A nanobody against an archaeal RNA 2',3'-cyclic phosphodiesterase

The target was the RNA 2',3'-cyclic phosphodiesterase of a Candidatus Woesearchaeota archaeon, possibly one domain of it: MIRLFIAIDLPKEIKSYLKVTQDEIIKKIDTRKTKIKWVAPKNIHQTLKFIGYIDETRLDDIKSKLKNIKFNNFKANLEKLSAFPTGNNIKVIFLEFKAPEIFTLKDKIDKELEGYGKEDDLFASHLTLGRLKSSQEKDKLSKILQEIKIEKKQFAINEITLFQSKLTKEGPIYTKIPF

The starting binder was a 126-residue nanobody: QVQLVESGGGLVQAGGSLRLSCAASGRTSYIQIIGWFRQAPGKEREIVGAIHGAFDLTYYADSVRGRVTISRDYAQNTVYLQMNSLKPEDTAVYYCAALLGFNVSEYLSPSVYDYWGQGTQVTVSS

Predicted starting complex, target first:
Amino acid sequence: MIRLFIAIDLPKEIKSYLKVTQDEIIKKIDTRKTKIKWVAPKNIHQTLKFIGYIDETRLDDIKSKLKNIKFNNFKANLEKLSAFPTGNNIKVIFLEFKAPEIFTLKDKIDKELEGYGKEDDLFASHLTLGRLKSSQEKDKLSKILQEIKIEKKQFAINEITLFQSKLTKEGPIYTKIPF
Amino acid sequence: QVQLVESGGGLVQAGGSLRLSCAASGRTSYIQIIGWFRQAPGKEREIVGAIHGAFDLTYYADSVRGRVTISRDYAQNTVYLQMNSLKPEDTAVYYCAALLGFNVSEYLSPSVYDYWGQGTQVTVSS
């Protein structure tokens, strides 16, 4: 069994900026009172479809189907730092980005990979930065997230990537699978 | 285009329970948040709770916290609102709504939701 997902991997300069953003949050919080499990910058991506565990004999079928997906390159614009839920219930910290064409791409992937993974998952364009483990100061964290301004950066979405995921006690390890 | 259809409303005694359903159809993969709202007579539409698609996480308004649960049936593309310990002040028309836009952080406001169901009446008798 092999664990697979399809995603948009980010340019190195965007990953570096996301690290800067994570560090800016860390500087403003009291890390003794607020515990966040940060996503390693190398692992930050936009998931397009989670396939899950499959028999390795089906990998070639998945690769063949992915080759059929064609789309015009498009741009994504970083928007703002956000959380869900907001206020006293923060569980996840993420960066919003705007790329209307990503939803058409998602739809193409779901159609081509019908029968793999879940078809009915809701989808959102976002870059997860970290997950809140605990906090004694959720109101303060919420305010900090609203105060941090995100630079108007743009990046190109020109390809999709097939990832293998291996869970370790140190966090997930992602390996690109060519197709 | 997204279509939303609520069901499950009705008359219930105070202290009772009710499960509302929101069946989604159309371009549902474009939905970033499903929100549950309610509107009592003479009042503005207010959020009850919401579910974020990417995180499978829920939000609940303080007025209903501890008494409601939002869940999904992925196979039927349906979101549920389970309401327990109902009070007469919960009497309202309940709506589900879909947020497809890029105003996700503003999910508490009805104005950012792109599609709405027709509503289902919930009446809680004392």
């Amino acid at each position: 069994m092999i664990r697979l997902f399809i995603a948009i991997d980010l340019p190195k300069e965007i990953k570096s900026y996301l690290k800067v953003t994570q560090d800016e949050i860390i500087k403003k919080i009291d890390t003794r009172k607020t515990k966040i499990k940060w996503v390693a910058p190398k692992n930050i991506h936009q998931t397009l479809k989670f396939i899950g565990y499959i028999d390795e004999t089906r990998l070639d079928d998945i690769k063949s189907k992915l080759k059929n997906i064609k789309f015009n390159n498009f741009k994504a614009n970083l928007e703002k730092l956000s959380a869900f839920p907001t206020g006293n219930n923060i569980k996840v910290i993420f960066l919003e980005f705007k790329a209307p064409e990503i939803f058409t791409l998602k739809d193409k992937i779901d159609k081509e990979l019908e029968g793999y993974g879940k078809e009915d998952d809701l989808f959102a364009s976002h870059l997860t930065l970290g997950r809140l483990k605990s906090s004694q100061e959720k109101d303060k964290l919420s305010k900090i997230l609203q105060e941090i301004k995100i630079e108007k950066k743009q990046f190109a979405i020109n390809e999709i990537t097939l990832f293998q995921s291996k869970l370790t006690k140190e966090g997930p390890i992602y390996t690109k699978i060519p197709f | 285009q997204v279509q939303l259809v609520e069901s499950g409303g009705g008359l219930v005694q105070a202290g009772g329970s009710l499960r509302l359903s929101c069946a989604a159809s159309g371009r549902t993969s474009y939905i970033q948040i499903i929100g549950w709202f309610r509107q009592a007579p003479g009042k503005e539409r207010e959020i009850v709770g919401a579910i974020h698609g990417a995180f499978d996480l829920t939000y609940y308004a303080d007025s209903v916290r501890g008494r409601v649960t939002i869940s999904r049936d992925y196979a039927q593309n349906t979101v549920y609102l389970q309401m327990n310990s109902l009070k007469p002040e919960d009497t309202a028309v309940y709506y589900c709504a879909a947020l497809l836009g890029f105003n996700v952080s503003e999910y508490l406001s009805p104005s950012v939701y792109d599609y709405w169901g027709q509503g289902t009446q919930v009446t809680v008798s004392s």

The site spanned target strands bearing Phe84, Val92 and Phe94, a helix bearing Phe103, and loops that included Pro85, Thr86 and the stretch from Lys118 to His126. The binder's CDR1 lay against the helix and that long loop, CDR2 covered the strands, and CDR3 reached Lys80, Thr86 and Phe103. Numbering is sequential along each chain, with no antibody scheme. Every structure and binding effect here was computed, and none was measured.

Trial 1 made the edits H52Y/T58A/F102W, and the predicted outcome was essentially no change in affinity. In CDR2, His52 had touched only the target's Phe84, whereas Tyr52 also reached Phe94 and Ala124. In CDR3, Trp102 added the target's Phe97 and Ala99 to its predecessor's contacts with Lys98, Pro100 and Phe103. Position 58 stayed peripheral. The extra contacts brought no evident benefit, and the starting design was kept.

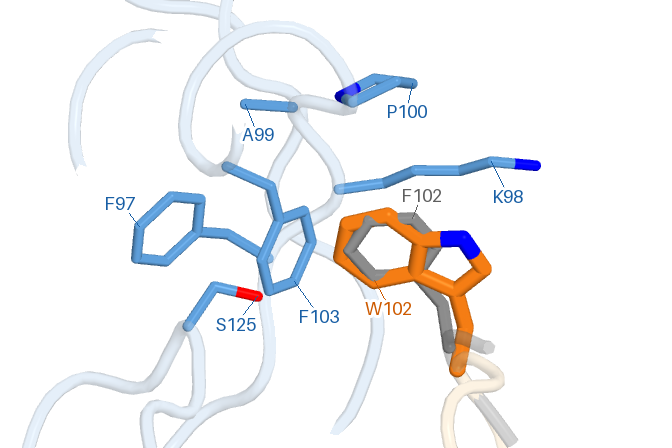
F102W near target Phe97, Lys98, Pro100 and Phe103, with the old side chain gray, the new one orange and target residues blue. Throughout, dashed lines are the polar contacts of just the one model drawn; the text follows the consensus of the predictions, so the two can differ.

In trial 2, with F102W/L108W, the modelled binder held the target less firmly. It had no reliable pose from which to read contacts. Leu108 in CDR3 had only grazed the target's Thr86. Since Trp102 was tolerated in trial 1, the bulky Trp108 was the likelier culprit.

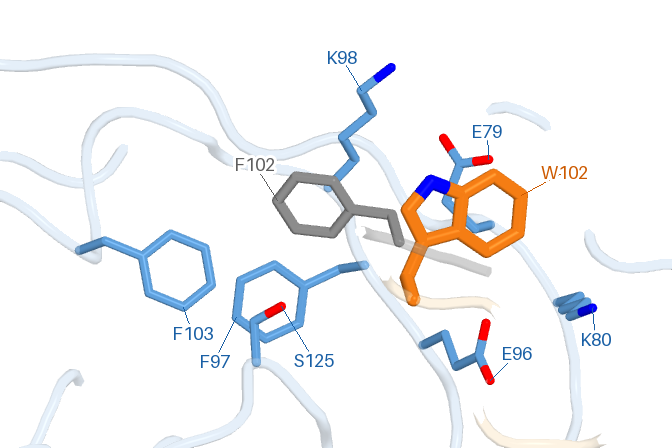
F102W near target Glu96, Phe97, Lys98 and Phe103.

Trial 3 introduced N103K, and the predicted grip stayed about the same. Asn103 in CDR3 had no stable partner, and the lysine only brushed the target's Glu96, forming no salt bridge despite their opposite charges. The edit was dropped.

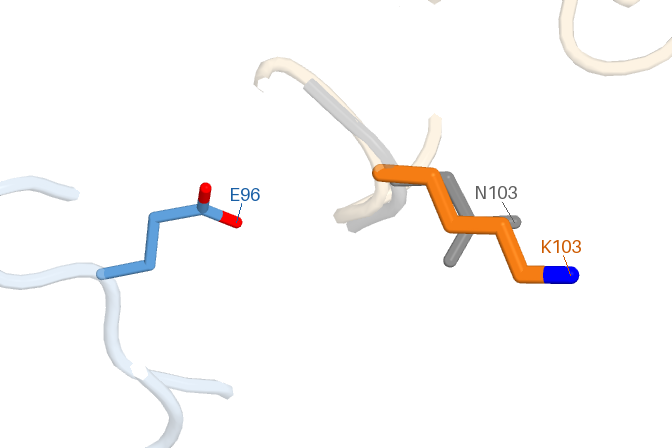
N103K beside target Glu96.

Trial 4 combined S29P/H52Y/F102W, which by the model's reckoning made a stronger binder than the start. Tyr52 and Trp102 spread over the same target surfaces as in trial 1. Ser29 in CDR1 had skimmed several target residues, while Pro29 skimmed only Asp121. Proline restricts the backbone and may have steadied the loop. The gain came even though the binder's Gln32 lost a hydrogen bond to target Ser125 and its Phe55 lost contact with target Phe84. This became the best design so far.

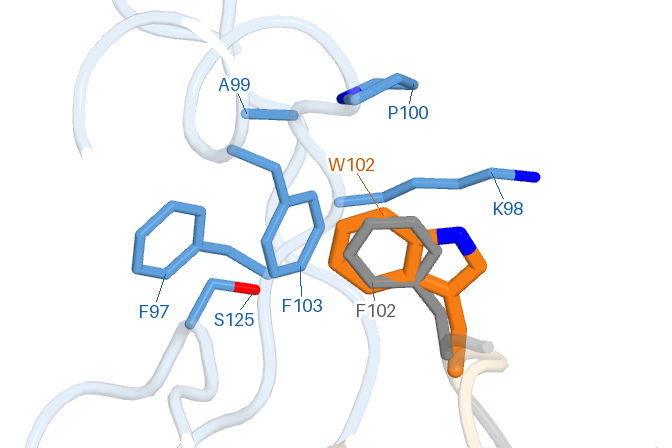
F102W among target Phe97, Lys98, Ala99, Pro100 and Phe103.

Trial 5 tested Y59K alone, which was predicted to be strongly unfavorable. Tyr59 in CDR2 had rested against the target's Phe84 and Pro85, and the variant could not be placed with confidence. A flexible, charged chain was probably a poor substitute for a flat ring on those nonpolar surfaces.

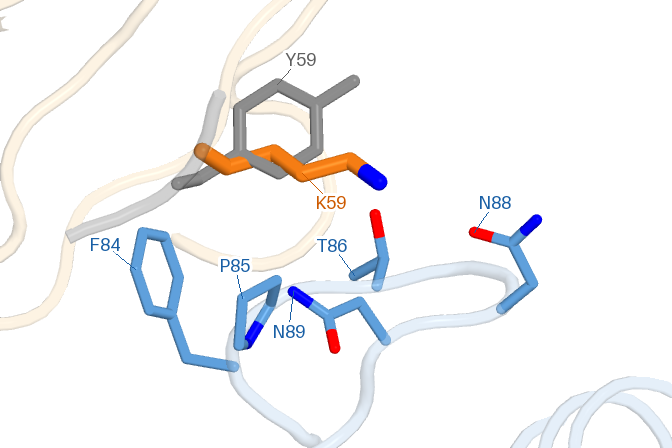
Y59K near target Phe84, Pro85 and Thr86.

In trial 6, Y30I/F55P rendered the binder far less potent in prediction, with no dependable pose. Tyr30 in CDR1 had leaned on the target's Phe103, and Phe55 in CDR2 had covered Val92, Phe94 and His126. Two rings vanished at once, and proline may also have distorted CDR2, so the blame could not be divided.

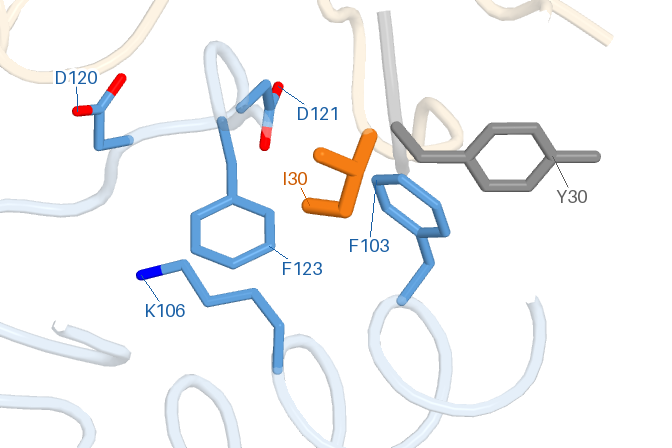
Y30I near target Phe103, Lys106, Asp121 and Phe123.

For T58A, in trial 7, the predicted outcome was a gain of affinity. Both threonine and alanine lay just at the fringe of the target's Phe84 and Pro85, so direct contacts did not explain it. The binder's Phe55 regained target Phe84, hinting that CDR2 had settled differently. Elsewhere, binder Arg65 lost a hydrogen bond to target Asn89, and binder Arg27 drew near the like-charged target Lys111. The edit was carried forward. This new best design so far differed from the trial 1 variant only by Pro29, which suggested that the proline mattered too.

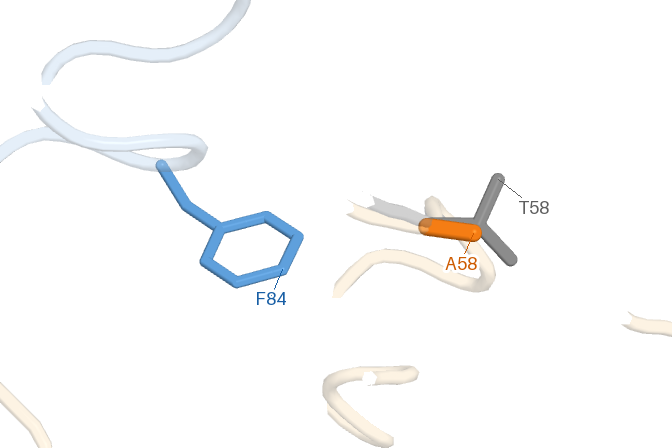
T58A beside target Phe84.

In trial 8, with F55I/S105D/Y107L, the binder was expected to hold the target much less firmly, and its pose was uncertain. Besides the Phe55 ring, the edits removed Tyr107 of CDR3, which had lain against the target's Phe84 and Thr86 and hydrogen-bonded to Thr86, including its backbone. A leucine side chain offers no hydrogen bonds. Aspartate might have suited target Lys80, the partner of binder Ser105, but any such benefit was hidden.

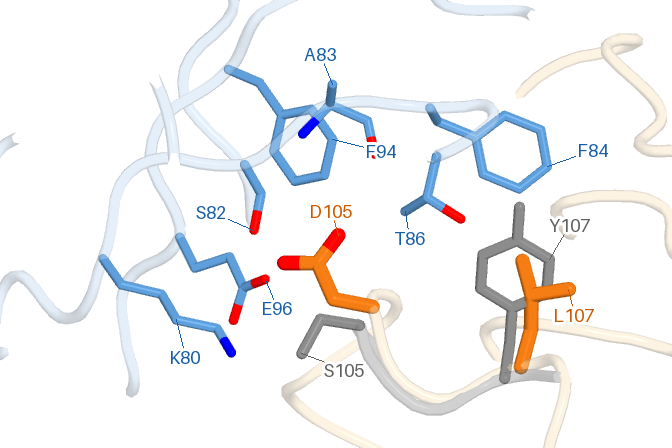
S105D/Y107L, laid onto the earlier design's pose, near target Lys80, Phe84, Thr86 and Glu96.

Trial 9 made the conservative edits I31V/S105T, and the predicted hold loosened. Val31 in CDR1 preserved isoleucine's backbone hydrogen bonds to the target's Asp121 and Phe123, along with its contact with Leu122. Thr105 kept the hydrogen bond to target Lys80 and also pressed against it. These contacts did not account for the loss.

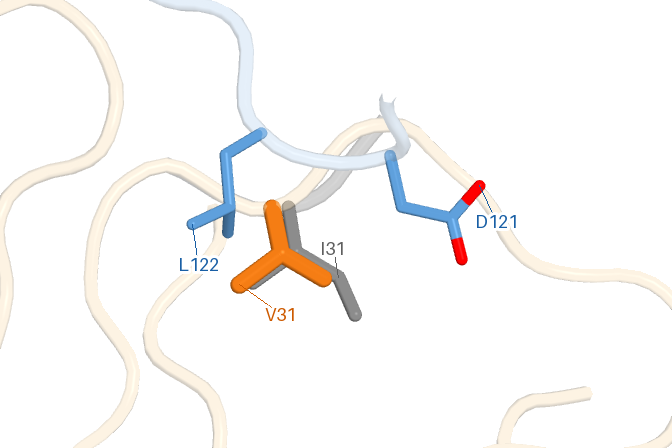
I31V beside target Asp121 and Leu122.

Trial 10 tried Y52L/F55L/Y59L, by the model's reckoning a far weaker binder than the best design so far. All three CDR2 rings had touched the target's Phe84, and without them no convincing pose emerged. Leucine is also hydrophobic, so the patch apparently needed the reach or flat shape of at least some of these rings.

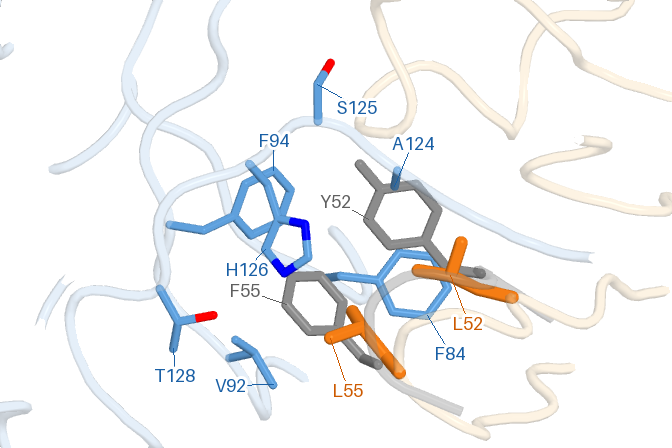
F55L and Y52L near target Phe84, Val92, Phe94 and His126.

In trial 11, G53I/F55Q was computed to be highly unfavorable, again without a trustworthy pose. Gly53 in CDR2 had lain just within reach of the target's Leu122, where a branched side chain may not have fitted. Gln55 put a polar amide where a ring had met target Val92 and Phe94. Either could have caused the loss.

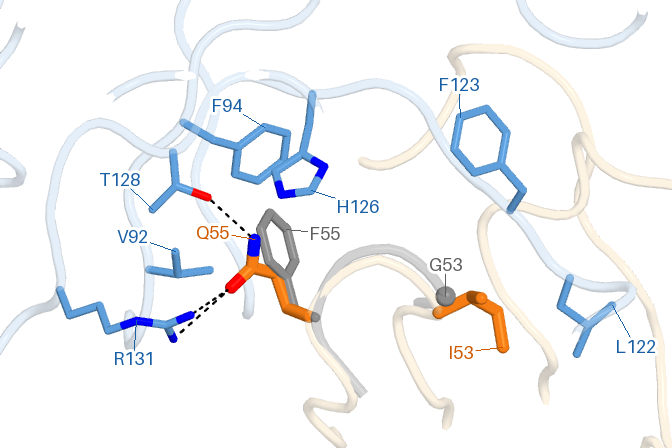
F55Q and G53I near target Val92, Phe94, Leu122 and His126.

In trial 12, R27H/I31V/Y52T left the binder about as potent as before in prediction. Thr52 kept the target's Phe84 but gave up Phe94 and Ala124, while Val31 retained its contacts. His27 in CDR1 no longer set a positive charge near target Lys111. Binder Ile51 gained contact with target Leu122, and binder Ser105 a hydrogen bond to target Glu96. Gains and losses may have cancelled, and the edits were not kept.

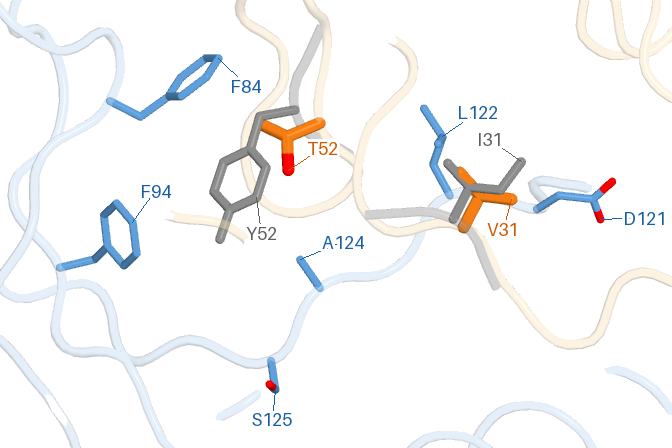
I31V and Y52T near target Phe84, Phe94, Asp121, Leu122 and Ala124.

For Y52K, in trial 13, the predicted outcome was a loss of affinity. Lysine retained only the target's Phe84, losing Phe94 and Ala124. Threonine had given up the same contacts without a net penalty, though alongside other edits, so placing a charge on this nonpolar patch may have added to the cost.

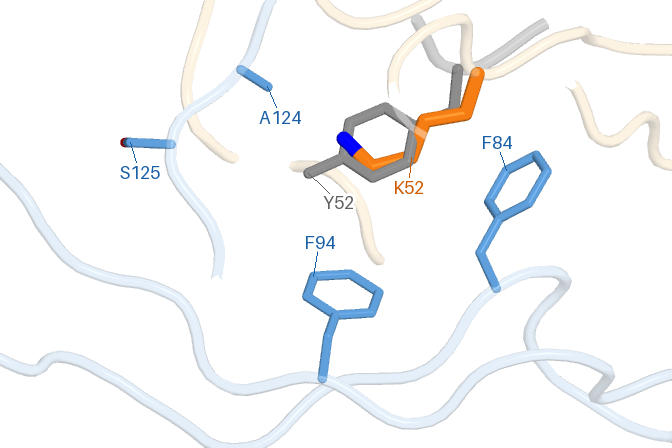
Y52K near target Phe84, Phe94 and Ala124.

In trial 14, with I34Q/Y52I, the modelled binder held the target less firmly. Ile52 likewise reached only the target's Phe84. Position 34, at the end of CDR1, grazed target Leu122 before and after the edit. It usually points into a nanobody's core, where glutamine could be disruptive, but the two effects were not separated.

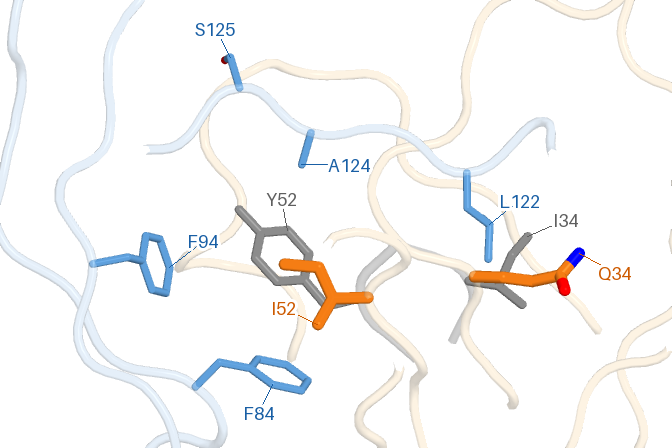
Y52I and I34Q near target Phe84, Phe94, Leu122 and Ala124.

Trial 15 introduced I34L/F55Y, and the predicted hold tightened. Tyr55 kept the target's Val92, Phe94 and His126, let go of Phe84, and gained a hydrogen bond to Thr128. A hydroxyl reaching a polar partner while its ring stayed on nonpolar surface was an attractive explanation. However, binder Thr28 also gained a hydrogen bond to target Asp121, and Leu34, with no stable target contact, may have helped indirectly. Both edits entered the best design so far.

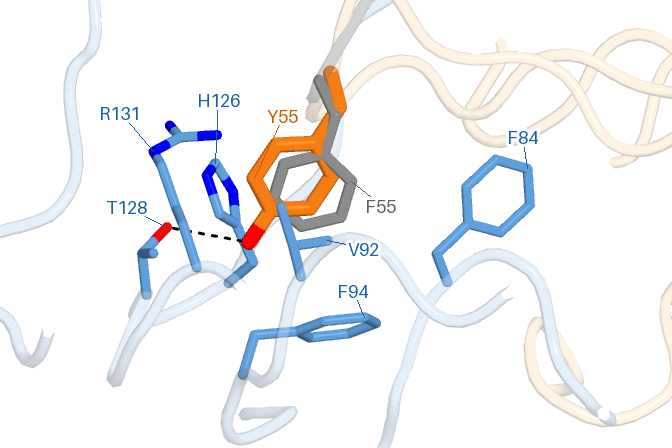
F55Y near target Val92, Phe94, His126 and Thr128.

Trial 16 combined R27F/Y52L/Y107N, which was predicted to be very unfavorable and gave no credible pose. Arg27 had by then formed a salt bridge with the target's Asp107, which phenylalanine could not replace. The edits also removed the Tyr52 and Tyr107 rings, both of which had touched target Phe84, so several losses probably compounded.

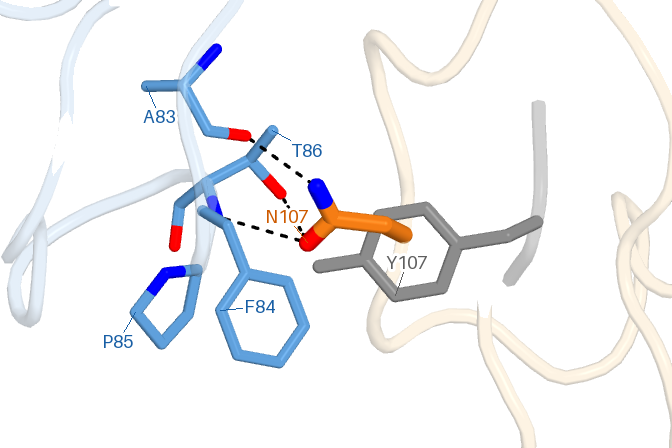
Y107N near target Phe84, Pro85 and Thr86.

In trial 17, I31W/Y55W rendered the binder less potent in prediction. Trp31 kept the backbone hydrogen bonds and the contact with target Leu122, and also lay against Asp121. Trp55 kept tyrosine's partners, including the hydrogen bond to target Thr128, and added Phe84. The contacts did not explain the decline, although accommodating two larger rings may have carried a cost.

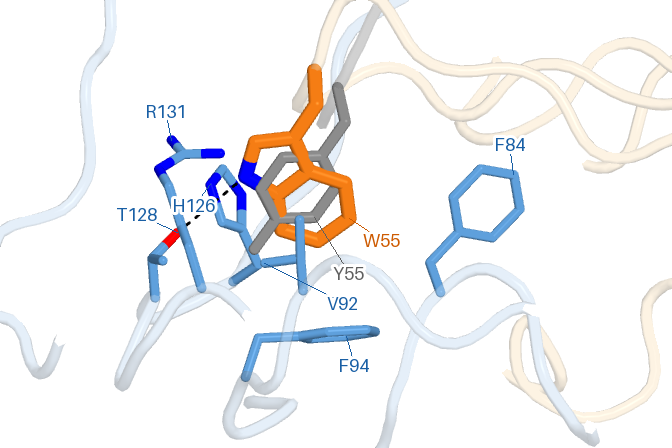
Y55W near target Phe84, Val92, Phe94, His126 and Thr128.

The overall best design came from trial 15 and carried S29P/I34L/H52Y/F55Y/T58A/F102W. It had a confidently modelled interface and was predicted to bind far better than the start. Its sequence was: QVQLVESGGGLVQAGGSLRLSCAASGRTPYIQILGWFRQAPGKEREIVGAIYGAYDLAYYADSVRGRVTISRDYAQNTVYLQMNSLKPEDTAVYYCAALLGWNVSEYLSPSVYDYWGQGTQVTVSS

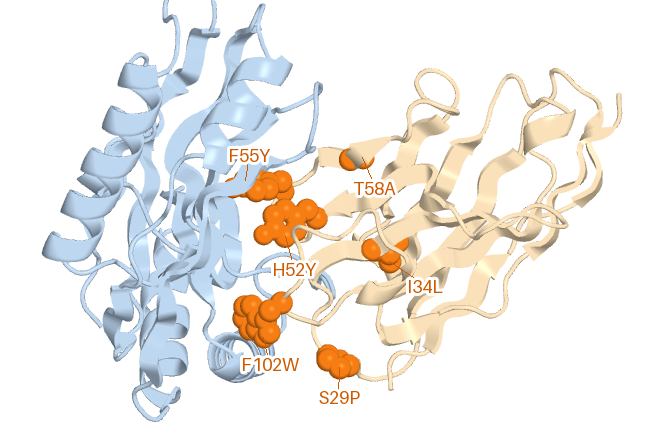
The final complex, with the target pale blue, the binder pale orange and side chains that differ from the start as orange spheres.

Overall, the predictions favored a binder that covered the target's Phe84, Val92 and Phe94 with aromatic rings. Tyrosine at binder position 59 had the most direct support. Position 52 also favored tyrosine over lysine, though threonine was tolerated in one combination. Position 55 did best as a tyrosine reaching target Thr128, and every variant without a ring there fared far worse, always with other edits present. The same caveat applied to binder Tyr107 against target Thr86 and binder Tyr30 against target Phe103.

Around that center, the favored design kept the backbone of binder Ile31 paired with the target's Asp121 and Phe123, Trp102 against the target helix, and a small hydrogen-bonding Ser105 at target Lys80. Binder Arg27 and framework Arg72 met the target's Asp107 and Asp120, respectively. Proline at binder position 29 and alanine at 58 appeared to help while making little contact. The predictions argued against lysine on the nonpolar patch, against trading several rings for smaller side chains, and against adding bulk merely to touch more of the target.